The starting design is a 115-residue nanobody modelled against a helical surface of its target, a metal-sensitive transcriptional regulator from Paenibacillus.

Target sequence: MEQAPIVARLRIIEGQIRGIVKLVEQDHNCSQILHQISAVRAASEQVGFIILENHLRKCLLNKTWQEHGDEQIHQLVSMWKNFSKM

Starting design: EVQLVESGGGLVQAGESLRLSCAASGSDFRYALWGWYRQPPGKQREGVAAIFSPRVIVYAESVKGRFAISKANAKNTVYLQMNSLRPEDTAVYYCKVIDDTYTYWGQGTQVTVSS

Co-folded model of the target and the binder:
Amino acid sequence: MEQAPIVARLRIIEGQIRGIVKLVEQDHNCSQILHQISAVRAASEQVGFIILENHLRKCLLNKTWQEHGDEQIHQLVSMWKNFSKM
Amino acid sequence: EVQLVESGGGLVQAGESLRLSCAASGSDFRYALWGWYRQPPGKQREGVAAIFSPRVIVYAESVKGRFAISKANAKNTVYLQMNSLRPEDTAVYYCKVIDDTYTYWGQGTQVTVSS
Repeated sequence: MEQAPIVARLRIIEGQIRGIVKLVEQDHNCSQILHQISAVRAASEQVGFIILENHLRKCLLNKTWQEHGDEQIHQLVSMWKNFSKM
Repeated sequence: EVQLVESGGGLVQAGESLRLSCAASGSDFRYALWGWYRQPPGKQREGVAAIFSPRVIVYAESVKGRFAISKANAKNTVYLQMNSLRPEDTAVYYCKVIDDTYTYWGQGTQVTVSS
């Protein structure tokens, strides 16, 4: 389904994390390491938004959702709320 | 004590535009899912558009490219800009707000598009 763009983004993050491991191993300064950690956090957040959007679109287009899908949406809102507060 | 009040409906000619507003009171809905639904004459209610944030928005295929949903968290309000209206867009339009516990519906606003 729409998994290939998510996996591609996650593979980039994977490489960024490996880069941070090298910076730590090479005893680079704290500021440089934390800037790279911040980039990983932002990139991971974007992946989370894509996953939530894909799930929401599926729920909106499902005809049964229009009548009886609200329980699933309450859980999605809870996940969104928690994810957005991080 | 939560209330949703829709406004902006009316009678327009095909091809014209309308902007719907839905103002919420009684709670802060910044993290809620906001949506617009419509009930055409003699038909079941159907989803039109939904928004979590400016980056997480979905539309029904029949309105994609013509309608735009947005929200203003500071005003606790969601909007639906409806462009290039068609007679088949004629319906009562409802605002829906879903938080992690409850679902709330507005009273509805009539949109009528004449050919």

All structures and binding outcomes here are computed predictions, with no experimental support. Numbering is sequential along each chain rather than by an antibody scheme.

The binder's CDR2 lays Phe52 against a hydrophobic patch of target Leu56, Leu76, Val77 and Trp80. In CDR1, Tyr31 rests on target Lys81 and Ser84, while framework Tyr37 meets target Trp65. CDR3 sets Ile98 against target Ile73 and His74, amid polar contacts to target Asp70, His74 and Lys81. Each variant is made from the best design so far, the incumbent, and compared with it. Swaps are always in the binder.

## Variant 1

With aspartate in place of Arg30 and isoleucine in place of Val56, the design is predicted to bind better. Position 30 has no stable contact either way. Valine reaches only target Glu53, whereas isoleucine also meets Leu56 and Trp80. Fuller hydrophobic packing may help, although neither swap is tested alone. Both are carried forward.

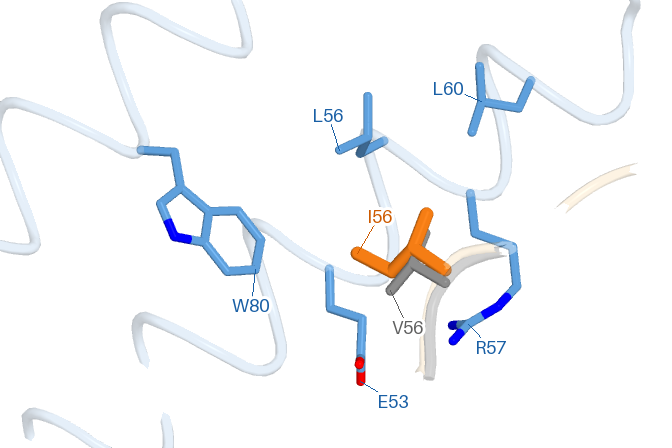
Isoleucine (orange) in place of Val56 (gray), with the old binder overlaid on the new pose and target Glu53, Leu56 and Trp80 in blue. Throughout, dashed lines are the polar contacts of just the one model drawn; only those that persist from model to model count as bonds in the text.

## Variant 2

With tyrosine in place of Leu33 and glycine in place of Asp100, predicted affinity goes down. Position 33 keeps target Ile73 but loses Leu60. Glycine gives up the salt bridge to target Lys81 and most contact with Val77 and Ser78. Either loss could matter, and the incumbent stays.

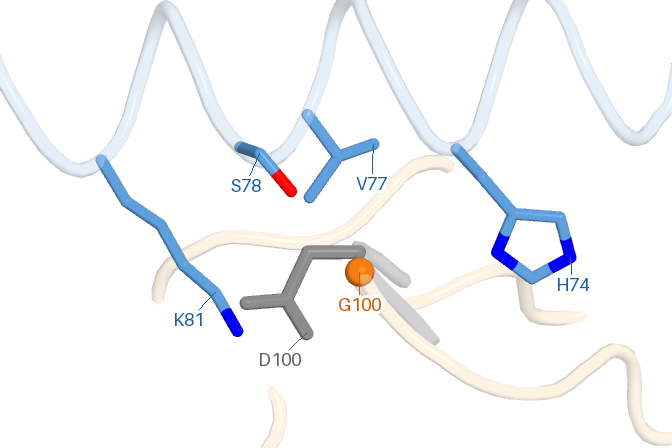
Glycine in place of Asp100, beside target Val77, Ser78 and Lys81.

## Variant 3

Tyrosine in place of Phe52, leucine in place of Ile56 and aspartate in place of Thr103 seem strongly unfavorable to modelled binding. Positions 52 and 56 keep their partners, but position 103 loses its hydrogen bond to target Asp70. Repulsion between the two carboxylates is one plausible cause. The swaps are dropped.

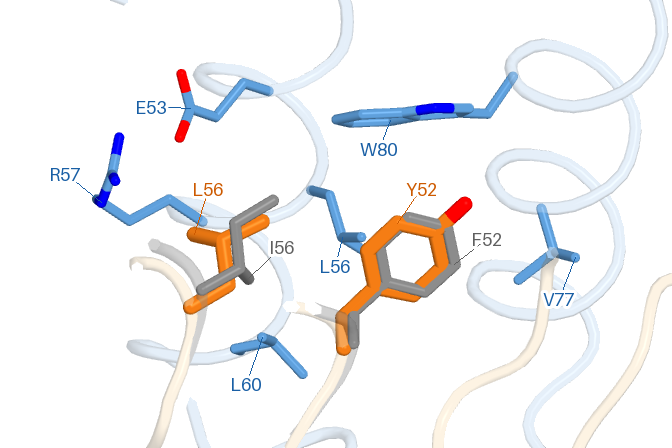
Leucine in place of Ile56 and tyrosine in place of Phe52, near target Glu53, Leu56, Arg57 and Trp80.

## Variant 4

Tryptophan in place of Ala32, leucine in place of Ala50 and histidine in place of Arg55 appear to compromise predicted binding. Histidine loses arginine's salt bridge to target Glu53 and backbone hydrogen bond to Arg57. The bulkier residues at 32 and 50 find no new partners and may fit poorly. None is kept.

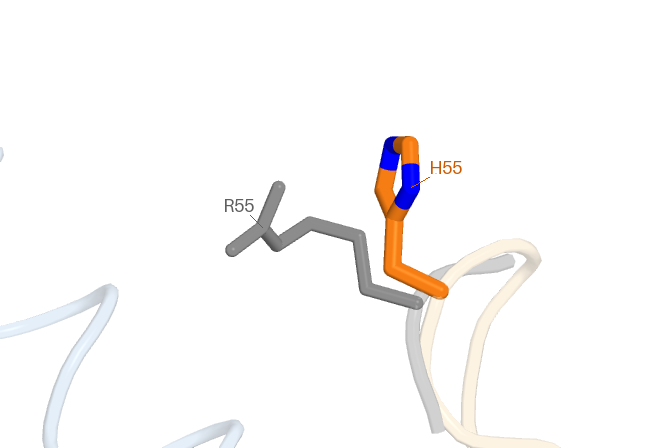
Histidine in place of Arg55, with the old binder overlaid on the new pose and no target residue near enough to draw.

## Variant 5

With tryptophan in place of Tyr59 and lysine in place of Ile98, binding is expected to be reduced. Position 59 stays marginal. Lysine keeps target Ile73 and His74 and reaches Asp70 without forming a salt bridge, so its charge may be poorly compensated. The incumbent stands.

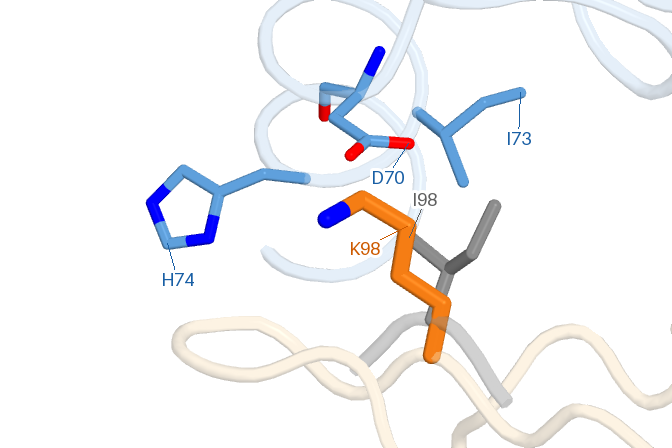
Lysine in place of Ile98, beside target Asp70, Ile73 and His74.

## Variant 6

Serine in place of Ala50 and isoleucine in place of Val58 have no clear effect on computed binding. Both positions lose target Trp65, as does the hydrogen bond from binder Tyr37. Ile58 picks up target Leu61, perhaps compensating. Neither swap is retained.

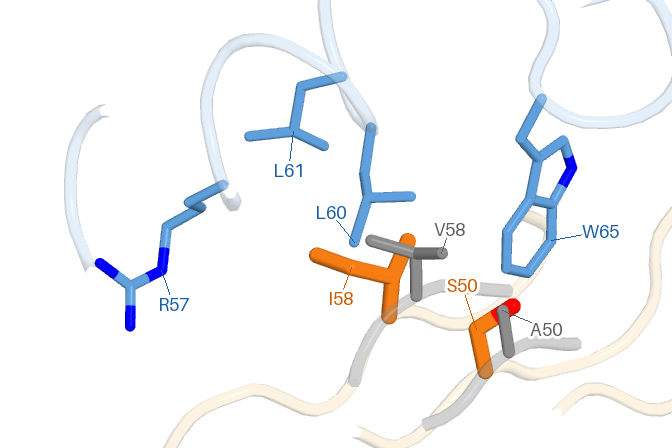
Isoleucine in place of Val58 and serine in place of Ala50, near target Leu60, Leu61 and Trp65.

## Variant 7

With glutamate in place of Tyr59 and aspartate in place of Tyr102, the design is predicted to bind about the same. Before and after, these positions only graze target Trp65 and His74, respectively, which probably explains their tolerance. The incumbent is unchanged.

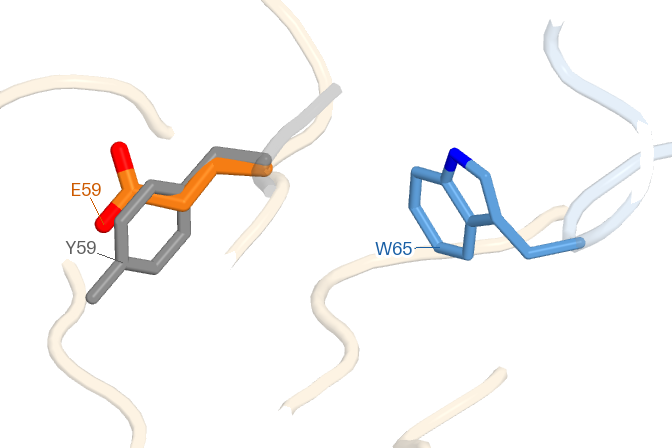
Glutamate in place of Tyr59, beside target Trp65.

## Variant 8

With glycine in place of Arg55 and isoleucine in place of Lys96, computed affinity falls. Both positions disengage, removing salt bridges to target Glu53 and Asp70, respectively, and binder Val58 loses target Trp65. The costs cannot be separated, and the variant is set aside.

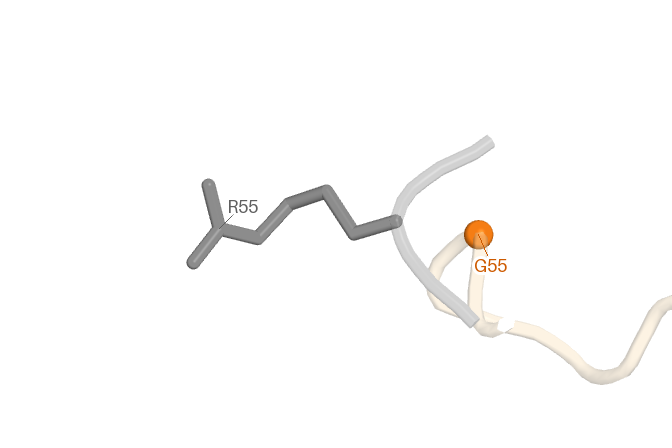
Glycine in place of Arg55, with the old binder overlaid on the new pose and no target residue within drawing range.

## Variant 9

Isoleucine in place of Ala50, tyrosine in place of Arg55 and leucine in place of Tyr102 seem unfavorable to predicted binding. Ile50 adds target Leu60, but Tyr55 lacks arginine's polar contacts, and position 102 remains peripheral. Binder Tyr37 loses its hydrogen bond to target Trp65 and binder Ile56 leaves target Trp80, suggesting a shifted fit. The swaps are discarded.

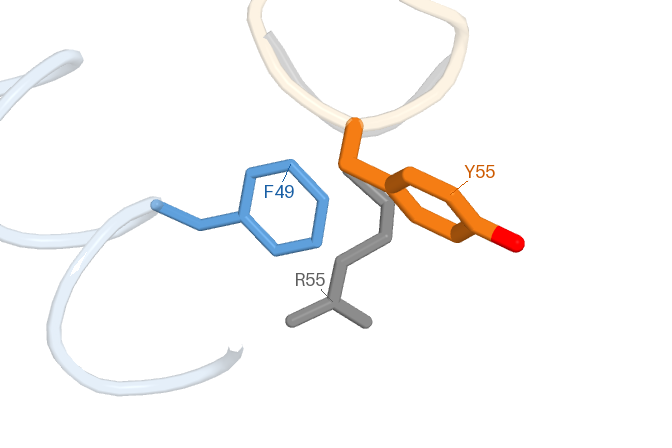
Tyrosine in place of Arg55 near target Phe49, with the old binder overlaid on the new pose.

## Variant 10

Glutamate in place of Tyr31 and isoleucine in place of Ala32 appear to weaken modelled binding. Tyrosine spans target Trp80, Lys81 and Ser84, whereas glutamate retains only Lys81, and Ile32 finds no lasting partner. Losing the ring's broad surface may be the cost. The incumbent holds.

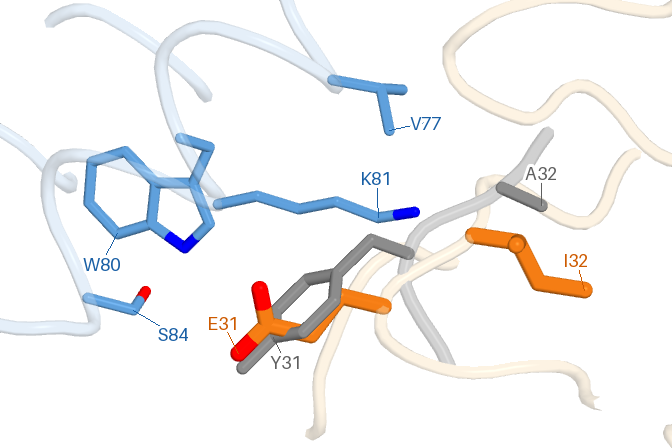
Glutamate in place of Tyr31 and isoleucine in place of Ala32, near target Val77, Trp80, Lys81 and Ser84.

## Variant 11

With leucine in place of Phe52 and serine in place of Thr103, predicted binding is roughly maintained. Leucine still covers target Leu56 and Trp80, suggesting that a ring is dispensable here. Serine keeps the hydrogen bond to target Asp70 but not the one to His74. The variant is not adopted.

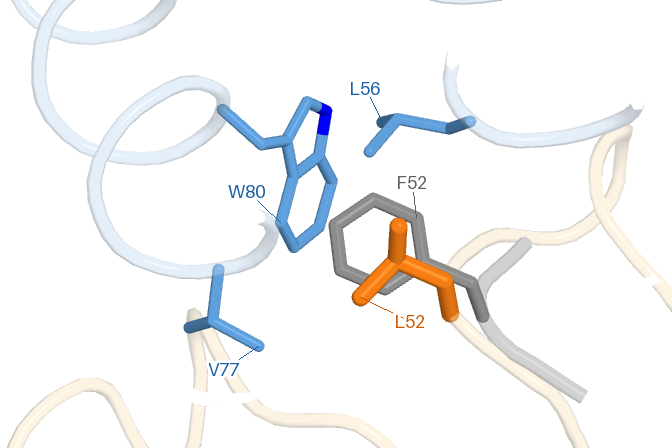
Leucine in place of Phe52, beside target Leu56, Val77 and Trp80.

## Variant 12

Aspartate in place of Val58, threonine in place of Asp99 and serine in place of Thr103 are computed to be favorable. Asp58 preserves packing against target Leu60 and Trp65 while adding a salt bridge to Lys63 and a hydrogen bond to Trp65. Positions 99 and 103 keep their hydrogen bonds. The new polar contacts offer a plausible explanation, though no swap is isolated. All three enter the incumbent.

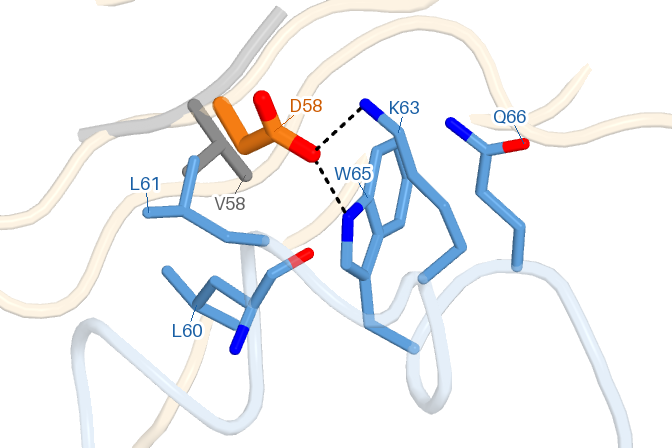
Aspartate in place of Val58, beside target Leu60, Lys63 and Trp65.

## Variant 13

With threonine in place of both Ser53 and Arg55, the design is predicted to bind better. Thr53, with its extra methyl group, meets target Trp80 where serine had no stable contact. Thr55 gives up the salt bridge to target Glu53 and the backbone hydrogen bond to Arg57, but also removes a positive charge near Arg57. Added packing and reduced repulsion may outweigh the losses. Both swaps are carried forward.

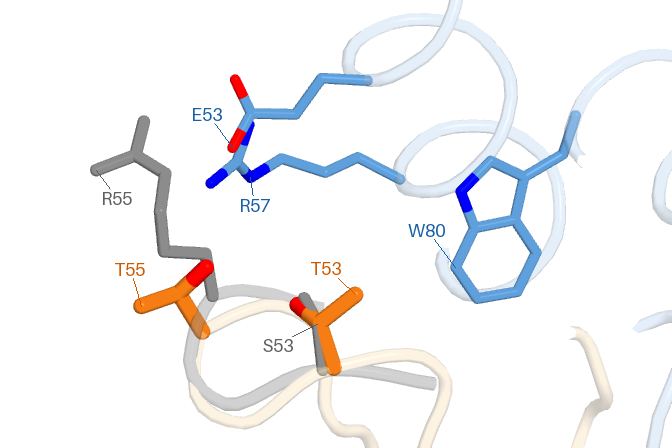
Threonine in place of Arg55 and Ser53, near target Glu53, Arg57 and Trp80.

## Variant 14

With asparagine in place of Asp28, valine in place of Ile56 and glutamate in place of Asp100, predicted affinity holds steady. Position 28 is peripheral, valine now reaches the same target residues as isoleucine, and glutamate preserves the salt bridge to target Lys81. These conservative swaps seem to disturb little, and the incumbent stays.

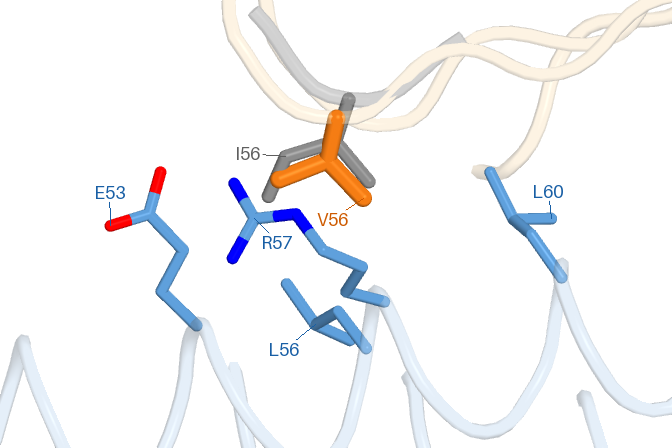
Valine in place of Ile56, beside target Glu53, Leu56, Arg57 and Leu60.

## Variant 15

Leucine in place of Tyr31 and glutamate in place of Ile98 seem unfavorable to computed binding. Leucine loses target Trp80 and Ser84. Glutamate loses target His74 and brings a negative charge close to Asp70. Both reduced packing and repulsion could contribute, and neither swap is kept.

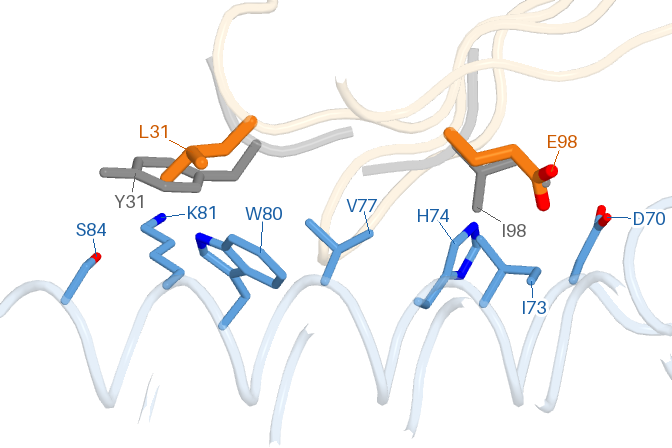
Leucine in place of Tyr31 and glutamate in place of Ile98, near target Asp70, Ile73, His74, Trp80 and Lys81.

## Variant 16

Arginine in place of Tyr31 and tryptophan in place of Ile56 appear to compromise predicted binding severely. Arginine keeps tyrosine's partners but puts a positive charge beside target Lys81. Tryptophan trades target Arg57 and Leu60 for Trp80, and binder Phe52 loses target Cys59 and Leu60, suggesting that the bulk unsettles CDR2. The variant is dropped.

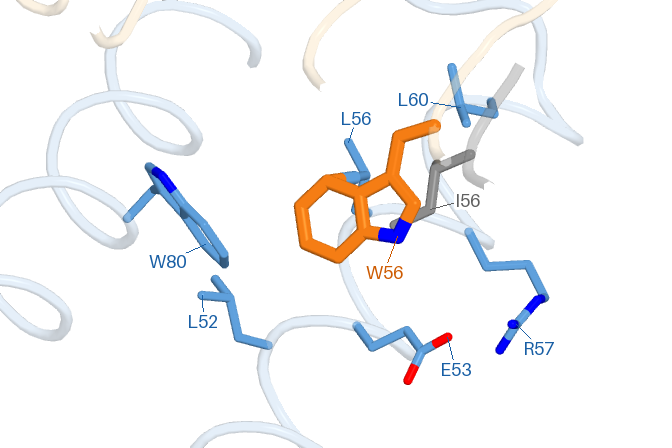
Tryptophan in place of Ile56, near target Glu53, Leu56, Leu60 and Trp80.

## Variant 17

With tryptophan in place of Phe52, alanine in place of Ile57 and methionine in place of Tyr59, binding is expected to stay about level. Trp52 adds target Ile73, Leu76 and Val77 and a hydrogen bond to the backbone of Leu56, while positions 57 and 59 remain marginal. The contacts do not explain the lack of gain. The incumbent remains.

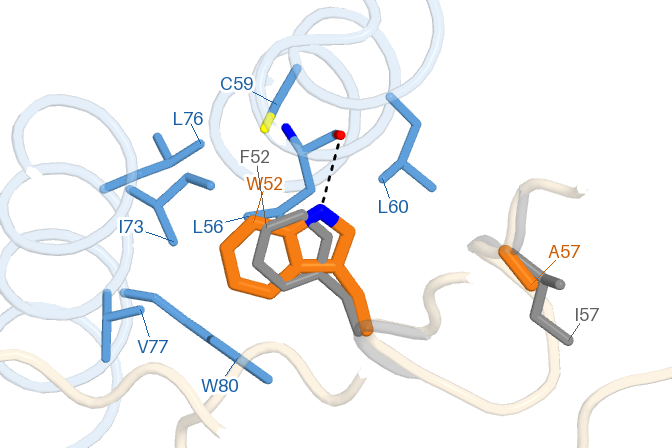
Tryptophan in place of Phe52 and alanine in place of Ile57, near target Leu56, Leu60, Leu76 and Trp80.

## Variant 18

Aspartate in place of Tyr31, asparagine in place of Asp58 and threonine in place of Ser103 are predicted to be strongly unfavorable. Asp31 gains a hydrogen bond to target Trp80 but loses Ser84. Neutral Asn58 loses target Leu60 and the salt bridge to Lys63. Position 103 keeps its bonds, so the other two swaps are likelier causes. None is retained.

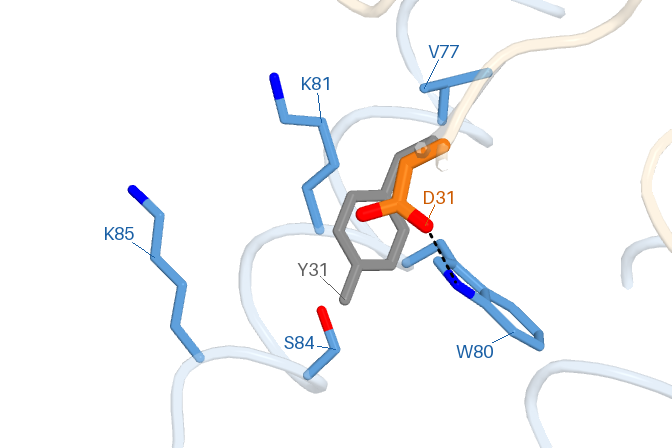
Aspartate in place of Tyr31, beside target Trp80, Lys81 and Ser84.

## The final design

The best design is variant 13, which differs from the start by carrying Asp30, Thr53, Thr55, Ile56, Asp58, Thr99 and Ser103. It is predicted to bind far better than the starting design, with moderate confidence in the modelled interface.

Final design: EVQLVESGGGLVQAGESLRLSCAASGSDFDYALWGWYRQPPGKQREGVAAIFTPTIIDYAESVKGRFAISKANAKNTVYLQMNSLRPEDTAVYYCKVITDTYSYWGQGTQVTVSS

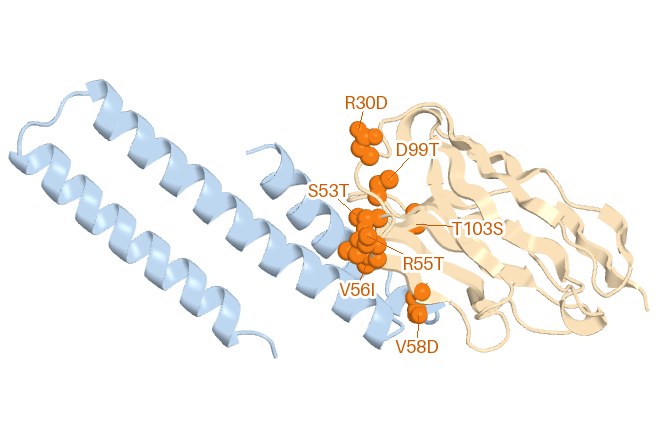
The final complex, with the target pale blue, the binder pale orange and side chains that differ from the start as orange spheres.

## What the target wants from a binder

The predictions favor a hydrophobic CDR2 surface over target Leu56, Leu60 and Trp80. On the binder, this means phenylalanine at 52 (leucine and tryptophan are tolerated), isoleucine or valine at 56, and threonines at 53 and 55. Aspartate suits position 58, facing target Lys63 and Trp65, with binder Tyr37 and Ala50 also against that tryptophan. Tyrosine is favored at 31, since every variant replacing it fares worse, though always alongside other swaps.

In CDR3, the predictions favor hydrophobic Ile98, serine or threonine at 103, and complementary charges: lysine at 96 for target Asp70 and an acidic residue at 100 for target Lys81. Peripheral binder positions 57, 59 and 102 appear permissive. The predictions argue against charge at 98, aspartate at 103, tryptophan at 56 and added bulk at 32 or 50, although each of these preferences is inferred from swaps made in combination.